# Reshaping a nanobody against a nucleotidyl transferase domain

The target is a polymerase nucleotidyl transferase domain-containing protein from Synechococcales, and the binder is a 112-residue nanobody.

Target sequence: MATLSAIRQERRSLRLAELKQGVRVVLEDHPLGEVWLFGSLARGDWDAFSDVDLLAISASSADARNLADALQSAGLGDDVLALSTDDWQRLRSGDDPYWRVIGAEALRLDTP

Starting nanobody: EVQLVESGGGLVQAGGSLRLSCVASGITISPDNMAWYRQPPGNERDWVATIILKHTRYADSVKGRFTVSRDNAKNTLYLQMNSLEPEDTATYYCWDITNGIWGQGTLVTVSS

The predicted pose of the binder on its target:
């Protein structure tokens, strides 16, 4: 008999694999883009009804916004925040307590 | 030029309420990645709340009393402050985290 924890872990792993596959396809048209996951799915306290929160990162804010739009159009994230690479680096190392949590918990989806 | 203008501060009795507004100007500003900070008289600037997409985190000292909301059509971020205490006396600043821009601040004074 599977525990609730074991069922949640299996569903999370399947969801992550689906996201990584979809992100790889989207990034074919966005060659320098990065995609990161944050929020409950990244932390492991996710359920099927939780939002999927993504960061779309690229060299410029405009390119990041285009990537974010493509991710949403592909149905990969409920909400996608677009940031330049420089802004992402600044926020990860900055003093905002919420961004510090995101910087610690975020998972890359654009690498194997 | 990107600008943030806070308003709604003033003098209020303990137990009272105020709603602060932060109006963003400029077509590149999104209230989806913003924060409220406050600076008590003679002290350093303290974190109040950060909103990222649809999610908000609050400092422990204000949880349950303060609520962040936004109106995207007006490029406006709000801070609803209830059950105000004298310790909430401060100049309140909004911060556009994406663009790295601070507002000029609005003073809130809570009398006992």
């Amino acid at each position: 008999m599977a525990t609730l924890s074991a069922i949640r872990q299996e569903r999370r792993s399947l969801r992550l694999a689906e996201l990584k596959q979809g992100v790889r396809v989207v990034l074919e048209d966005h060659p320098l883009g990065e995609v990161w996951l944050f929020g409950s799915l990244a932390r492991g306290d996710w359920d099927a009804f939780s939002d999927v929160d993504l960061l779309a990162i690229s060299a410029s804010s405009a390119d990041a916004r285009n990537l974010a739009d493509a991710l949403q159009s592909a149905g990969l994230g409920d909400d996608v925040l677009a940031l330049s690479t420089d802004d992402w680096q600044r926020l990860r190392s900055g003093d905002d307590p919420y961004w510090r949590v995101i910087g610690a918990e975020a998972l890359r989806l654009d690498t194997p | 030029e990107v600008q943030l203008v806070e308003s709604g501060g003033g003098l209020v009795q303990a137990g009272g309420s105020l709603r602060l507004s932060c109006v963003a100007s400029g077509i590149t500003i999104s209230p989806d990645n913003m924060a409220w900070y406050r600076q008590p008289p003679g002290n350093e600037r303290d974190w109040v709340a950060t909103i990222i997409l649809k999610h908000t985190r609050y400092a422990d000292s204000v949880k349950g009393r303060f609520t962040v909301s936004r109106d995207n059509a007006k490029n406006t971020l709000y801070l609803q402050m209830n059950s105000l205490e004298p310790e909430d006396t401060a100049t309140y600043y909004c911060w556009d985290i994406t663009n790295g821009i601070w507002g000029q601040g609005t003073l809130v004074t809570v009398s006992s």

The site spans helices bearing the target's Arg90, Leu91, Tyr98, Trp99 and Ile102, strands bearing Asp53, Asp79 and Leu81, and loops bearing Phe38, Asp51 and Asp96. Numbering runs sequentially along each chain and follows no antibody scheme.

All structures and binding effects here are computed, not observed. Each step makes one or more replacements in the incumbent, the best nanobody so far, and is judged against it.

## Step 1: R57F

Which way does predicted affinity move with R57F? Sharply downward.

Arg57 in CDR2 rests against the target's Tyr98 and Val101, close to the like charge of its Arg43. Phenylalanine removes that charge, yet the variant has no reliable docked position. A rigid ring may fit less well than arginine's flexible chain. The starting design remains the incumbent.

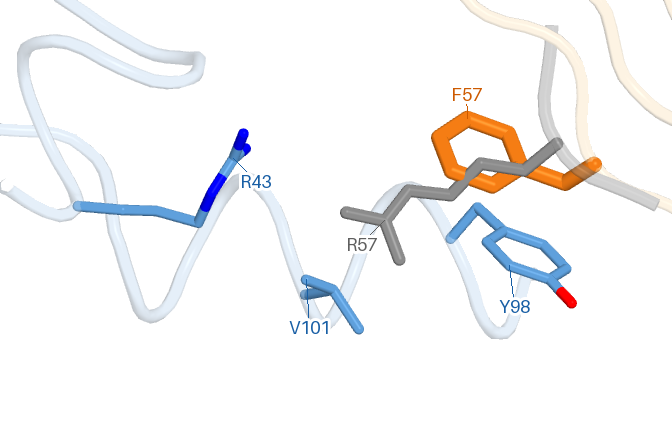
R57F near the target's Arg43, Tyr98 and Val101, with the old side chain gray, the new one orange and target residues blue. Each close-up shows one of several predicted models, with close polar atoms joined by dashes; a bond that most other predictions lack is treated as absent in the text.

## Step 2: N33I, R57V and G100Y

Is the variant with N33I, R57V and G100Y predicted to bind worse than the incumbent? Yes, far worse.

Asn33 in CDR1 touches the target's Leu81 and hydrogen-bonds to its Trp99, which an isoleucine side chain cannot do. Arg57 is replaced too, as is CDR3's Gly100, which has no steady contact. No convincing complex emerges, and the blame cannot be divided. All are discarded.

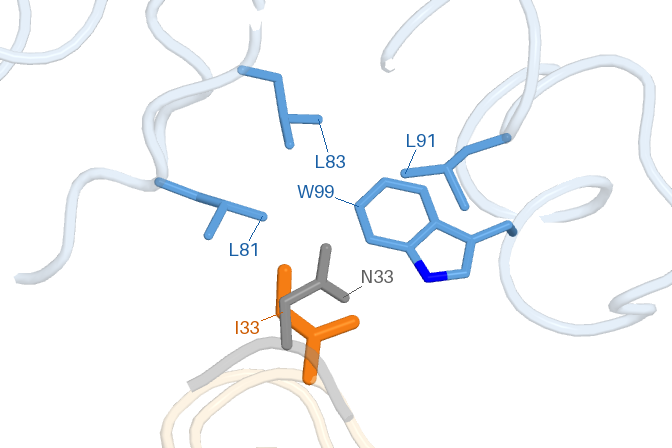
N33I among the target's Leu81, Leu83, Leu91 and Trp99.

## Step 3: I97H

Could you check whether I97H gives a better predicted binder than the incumbent? Yes, it is the better binder.

Ile97 in CDR3 lies against the target's Leu91 and Trp99, and its backbone hydrogen-bonds to the target's Arg90. Histidine keeps all this while also touching and hydrogen-bonding to the target's Asp96. A ring that offers both packing and polarity appears to suit this boundary between greasy and acidic surface. I97H joins the incumbent.

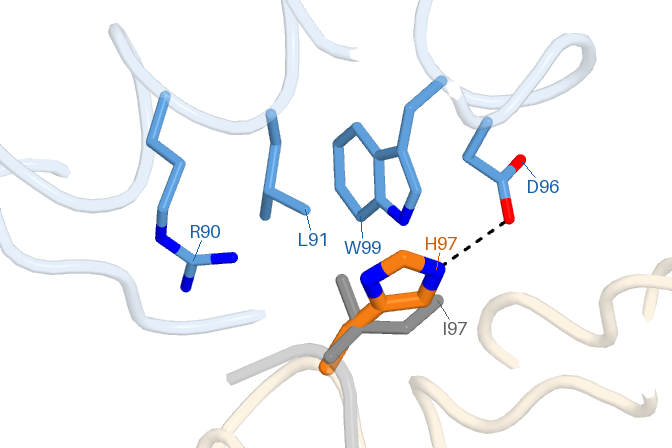
I97H with the target's Arg90, Leu91, Asp96 and Trp99.

## Step 4: T50S, L53Q and R57Y

Do T50S, L53Q and R57Y together help, hurt or leave predicted binding alone? They hurt badly.

In CDR2, Thr50 hydrogen-bonds to the target's Asp96 and touches its Tyr98, while Leu53 covers the target's Phe38, Asp53, Asp79 and Leu81. Serine and glutamine may give up useful nonpolar packing, and Arg57 again becomes a ring. The variant cannot be placed with confidence, no single cause is isolated, and the incumbent stands.

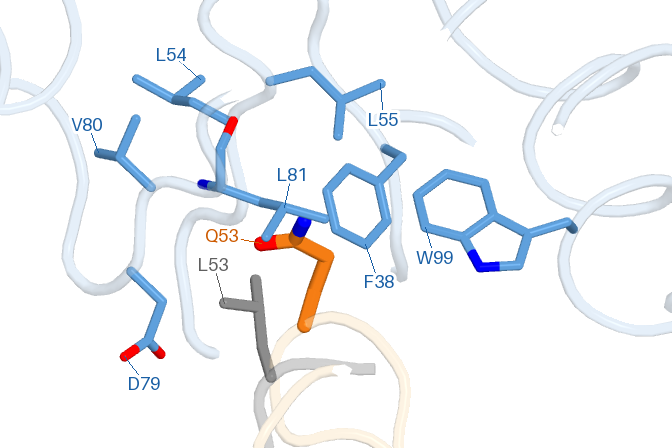
L53Q, laid onto the earlier design's pose, near the target's Phe38, Asp79, Leu81 and Trp99.

## Step 5: K54G

Hypothetically, would K54G make binding worse or better? Much worse, by prediction.

Lys54 in CDR2 forms salt bridges with the target's Asp51 and Asp79. Glycine offers these acids nothing and may also loosen the loop. The model finds no dependable binding mode, so lysine stays.

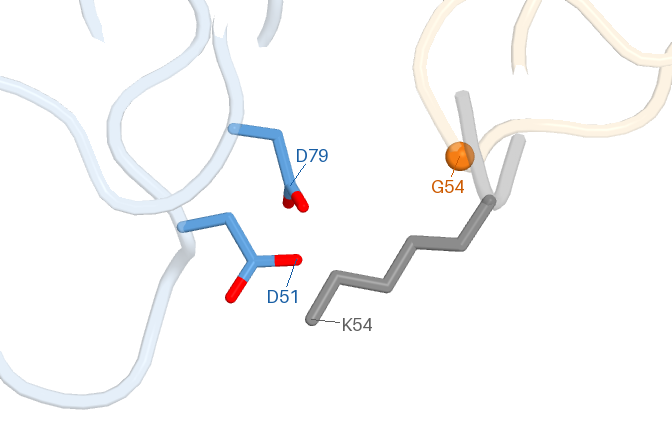
K54G, laid onto the earlier design's pose, beside the target's Asp51 and Asp79.

## Step 6: N33S, L53V and H97V

Would N33S, L53V and H97V weaken the modelled grip on the target? Yes, greatly.

Ser33 keeps the hydrogen bond to the target's Trp99 but loses its Leu81. Val53 reaches only the target's Asp79, and Val97 gives up its Asp96. The binder's Thr98 gains a backbone hydrogen bond to the target's Arg90, apparently too little compensation. The losses cannot be weighed separately, and the set is dropped.

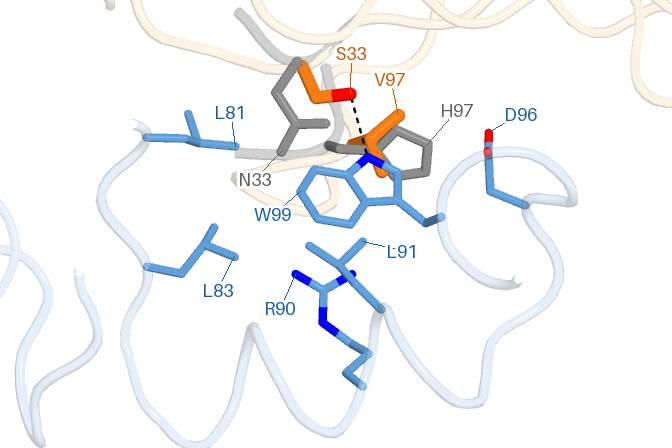
H97V and N33S with the target's Leu81, Arg90, Asp96 and Trp99.

## Step 7: N33G

In which direction does N33G send computed affinity? Far downward.

Without a side chain, position 33 loses steady contact with the target's Leu81 and Trp99. The binder's His97 picks up a hydrogen bond to that tryptophan, but this does not seem to replace what asparagine supplies. The incumbent is unchanged.

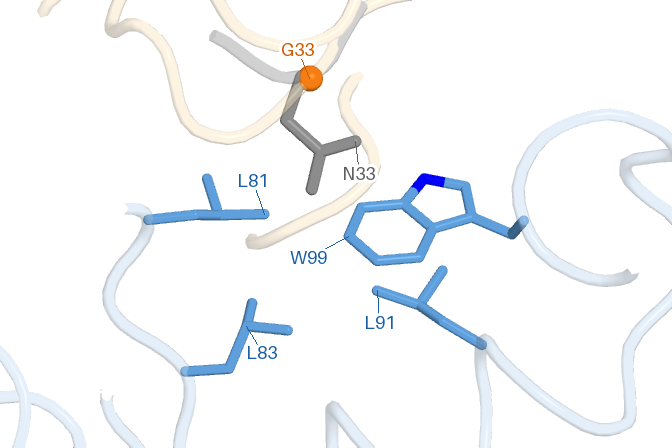
N33G facing the target's Leu81, Leu83, Leu91 and Trp99.

## Step 8: K54Y

Is K54Y expected to bind worse than the incumbent? Yes, by a wide margin.

Tyrosine has length and a hydroxyl group, but no positive charge to pair with the target's Asp51 and Asp79. As with glycine, docking becomes uncertain, which suggests that filling the space is not enough. Lys54 is retained.

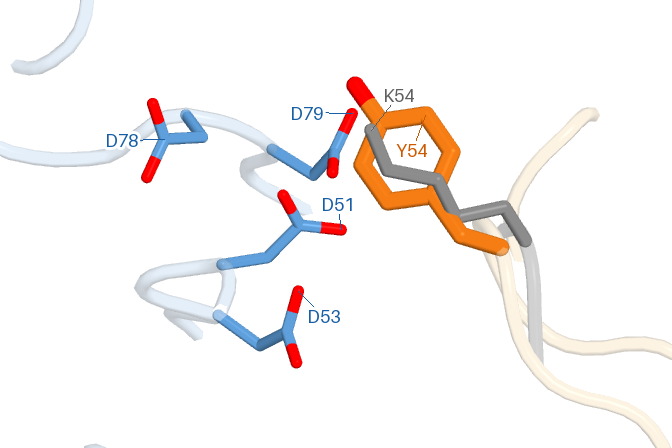
K54Y, laid onto the earlier design's pose, near the target's Asp51, Asp53, Asp78 and Asp79.

## Step 9: T50V, L53D and R57S

Do T50V, L53D and R57S make a better predicted binder? No, a much poorer one.

Valine lacks the hydroxyl that Thr50 offers the target's Asp96. Aspartate at 53 brings negative charge toward the target's Asp53 and Asp79, and serine at 57 may fall short of its Tyr98. Any of these could explain why no credible complex forms. None is kept.

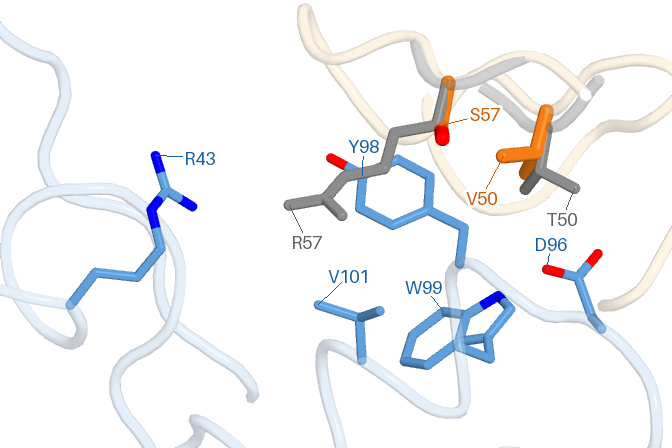
T50V and R57S, laid onto the earlier design's pose, near the target's Arg43, Asp96 and Tyr98.

## Step 10: I52F

How does I52F rate in the prediction: helpful, harmful or neutral? Very harmful.

Ile52 in CDR2 sits in a hydrophobic pocket formed by the target's Phe38, Tyr98, Trp99 and Ile102. Phenylalanine matches that chemistry but is probably too bulky, and the variant has no well-defined placement. It is set aside.

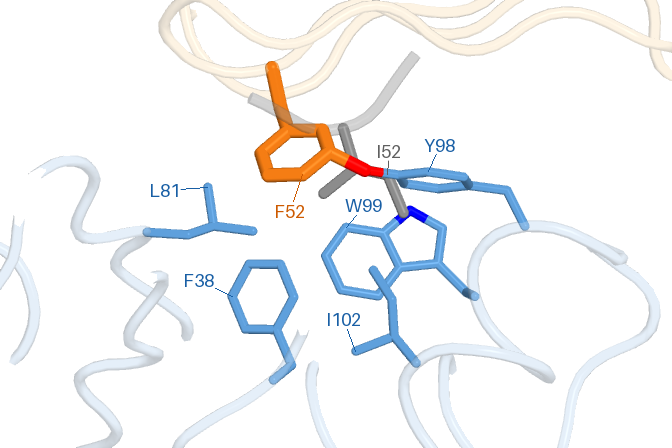
I52F among the target's Phe38, Tyr98, Trp99 and Ile102.

## Step 11: H55F

Suppose the binder carries H55F: is predicted binding worse or better? Far worse.

His55 in CDR2 hydrogen-bonds to the target's Asp53 and leans on its Tyr98. Phenylalanine keeps a ring but cannot make the hydrogen bond, a likely reason the modelled complex becomes unreliable. Histidine stays.

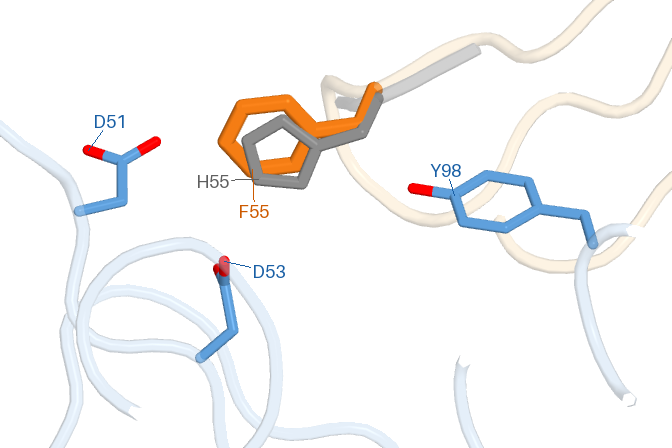
H55F, laid onto the earlier design's pose, near the target's Asp51, Asp53 and Tyr98.

## Step 12: T98L

Would T98L hurt the binder's hold on the target? No, binding is expected to stay about the same.

Thr98 in CDR3 only grazes the target's Asp87. Leucine settles against that residue and the target's Leu83, but the added contact brings no clear benefit, perhaps because it lies at the rim. The incumbent keeps threonine.

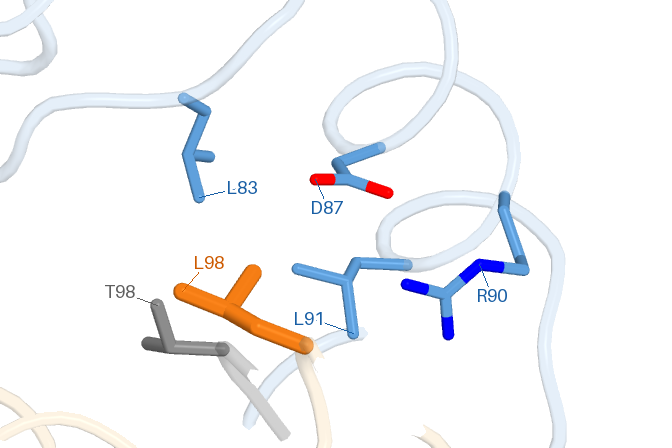
T98L beside the target's Leu83, Asp87, Arg90 and Leu91.

## Step 13: T50R, I52V and L53R

Where does predicted affinity go with T50R, I52V and L53R? Steeply down.

Long, charged arginines replace Thr50, by the target's Asp96 and Tyr98, and Leu53, over its Phe38 and Leu81. They may crowd the interface despite the nearby acids. Valine meanwhile trims the side chain in the hydrophobic pocket. With no trustworthy pose and no replacement isolated, the cause stays open. The incumbent remains.

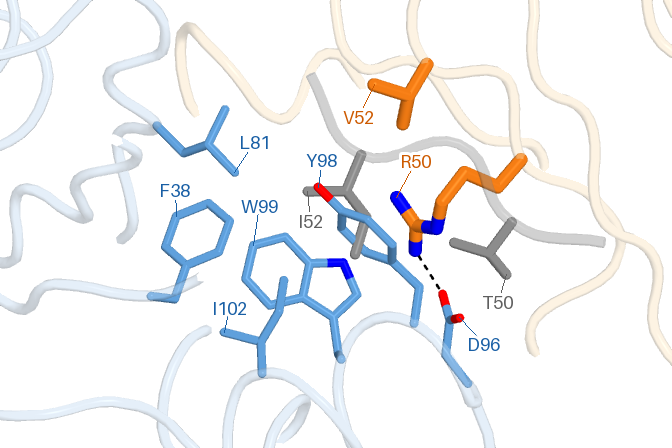
T50R and I52V near the target's Phe38, Asp96, Tyr98 and Trp99.

## Step 14: A35H

Is the A35H variant a worse binder in the model? Yes, much worse.

Ala35 in CDR1 just brushes the target's Asp96. Histidine could in principle bond to that acid, but the variant fails to dock convincingly. There may be no room for a ring, so alanine stays.

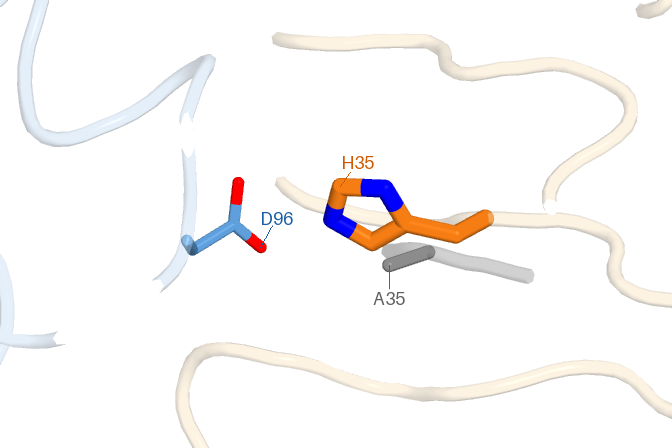
A35H next to the target's Asp96.

## Step 15: K54E

Does K54E yield a better binder than the incumbent? No, it is predicted to be far poorer.

Glutamate puts a negative charge where lysine pairs with the target's Asp51 and Asp79, and no confident arrangement survives. Repulsion is plausible, but uncharged glycine and tyrosine also fare badly, so the shared problem is probably the lost positive charge. Lys54 stays.

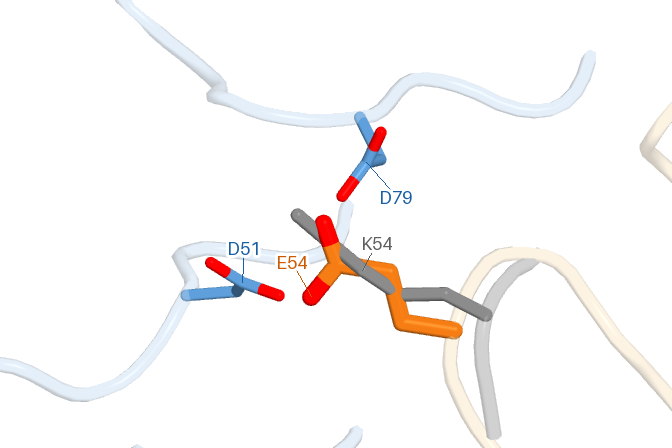
K54E, laid onto the earlier design's pose, facing the target's Asp51 and Asp79.

## Step 16: I52V

Does I52V alone help, hurt or do nothing for predicted binding? It helps.

Valine meets the same target residues as isoleucine: Phe38, Tyr98, Trp99 and Ile102. The contacts therefore do not explain the gain, though a tight pocket would fit both this result and that of I52F. It also points to the arginines as the likelier trouble in step 13. I52V is carried forward alongside I97H.

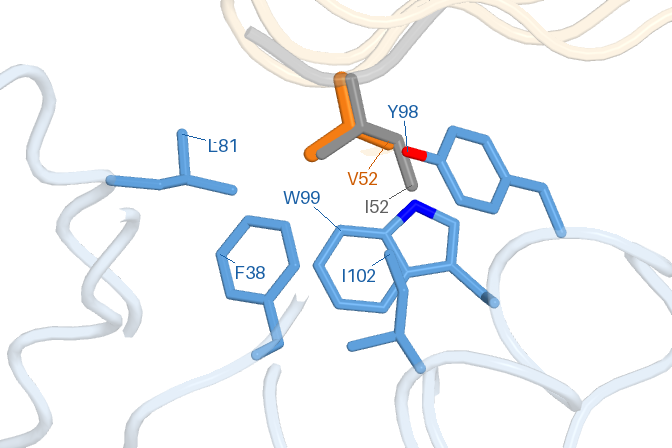
I52V among the target's Phe38, Tyr98, Trp99 and Ile102.

## Step 17: N33L

Would N33L leave modelled binding worse or better? Considerably worse.

Leucine is close to asparagine in size and might seem suited to the target's Leu81 and Trp99. It cannot hydrogen-bond to the tryptophan, however, and the variant finds no secure position. Together with N33G, this suggests that the polar group matters. Leucine is not kept.

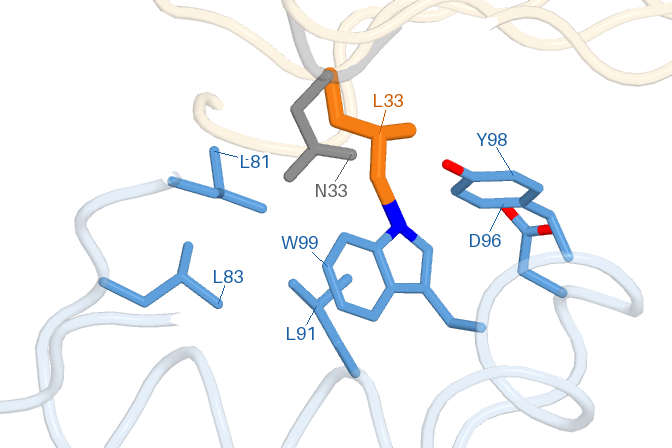
N33L near the target's Leu81, Leu91 and Trp99.

## Step 18: D32E, N33S and G100R

Would D32E, N33S and G100R weaken the predicted grip? No, they improve it.

Asp32 in CDR1 scarcely reaches the target's Leu81, whereas the longer glutamate lies against it and forms a salt bridge with the target's Arg65. Ser33 preserves the hydrogen bond to the target's Trp99 but sheds asparagine's packing. Where Gly100 has no steady partner, arginine makes salt bridges with the target's Asp86 and Asp87 and rests against its Arg90, despite their like charges.

Some packing disappears elsewhere: binder Val52 on target Phe38, binder Lys54 on target Asp79, and binder His97 on target Asp96. The new charge pairs may outweigh this, but no replacement can be credited alone. All enter the incumbent.

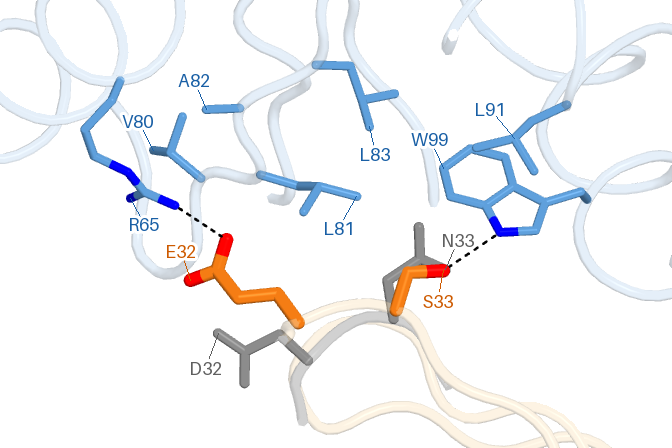
N33S and D32E with the target's Arg65, Leu81 and Trp99.

## What this target wants

The best design overall carries D32E, N33S, I52V, I97H and G100R. It is predicted to bind far better than the start, with a confidently modelled interface.

Final nanobody: EVQLVESGGGLVQAGGSLRLSCVASGITISPESMAWYRQPPGNERDWVATIVLKHTRYADSVKGRFTVSRDNAKNTLYLQMNSLEPEDTATYYCWDHTNRIWGQGTLVTVSS

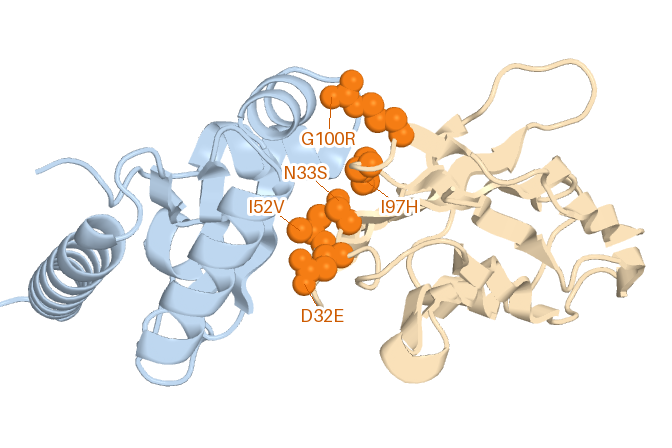
The whole final complex, with the target pale blue, the binder pale orange and side chains that differ from the start as orange spheres.

The predictions favor a compact hydrophobic core bordered by well-matched polar groups. Binder position 52 suits a small branched residue, valine, against the target's Tyr98, Trp99 and Ile102. Position 33 suits a small hydrogen-bonding side chain for the target's Trp99. Histidines at 55 and 97 combine ring packing with hydrogen bonds to the target's Asp53 and Asp96, respectively.

Around this core, the predictions favor lysine at 54 for the target's Asp51 and Asp79, and arginine at 57 along its Tyr98. Glu32 and Arg100 add complementary charges at the edges, though they are tested only together and with Ser33. Binder Thr50 and Leu53 seem worth keeping, but are only ever replaced in combinations. Framework Trp47, on the target's Pro97, is untested.

The predictions argue against bulky rings at 35 and 52, phenylalanine at 55 or 57, glycine or greasy residues at 33, and loss of the positive charge at 54. Extra packing at 98 brings no clear computed gain.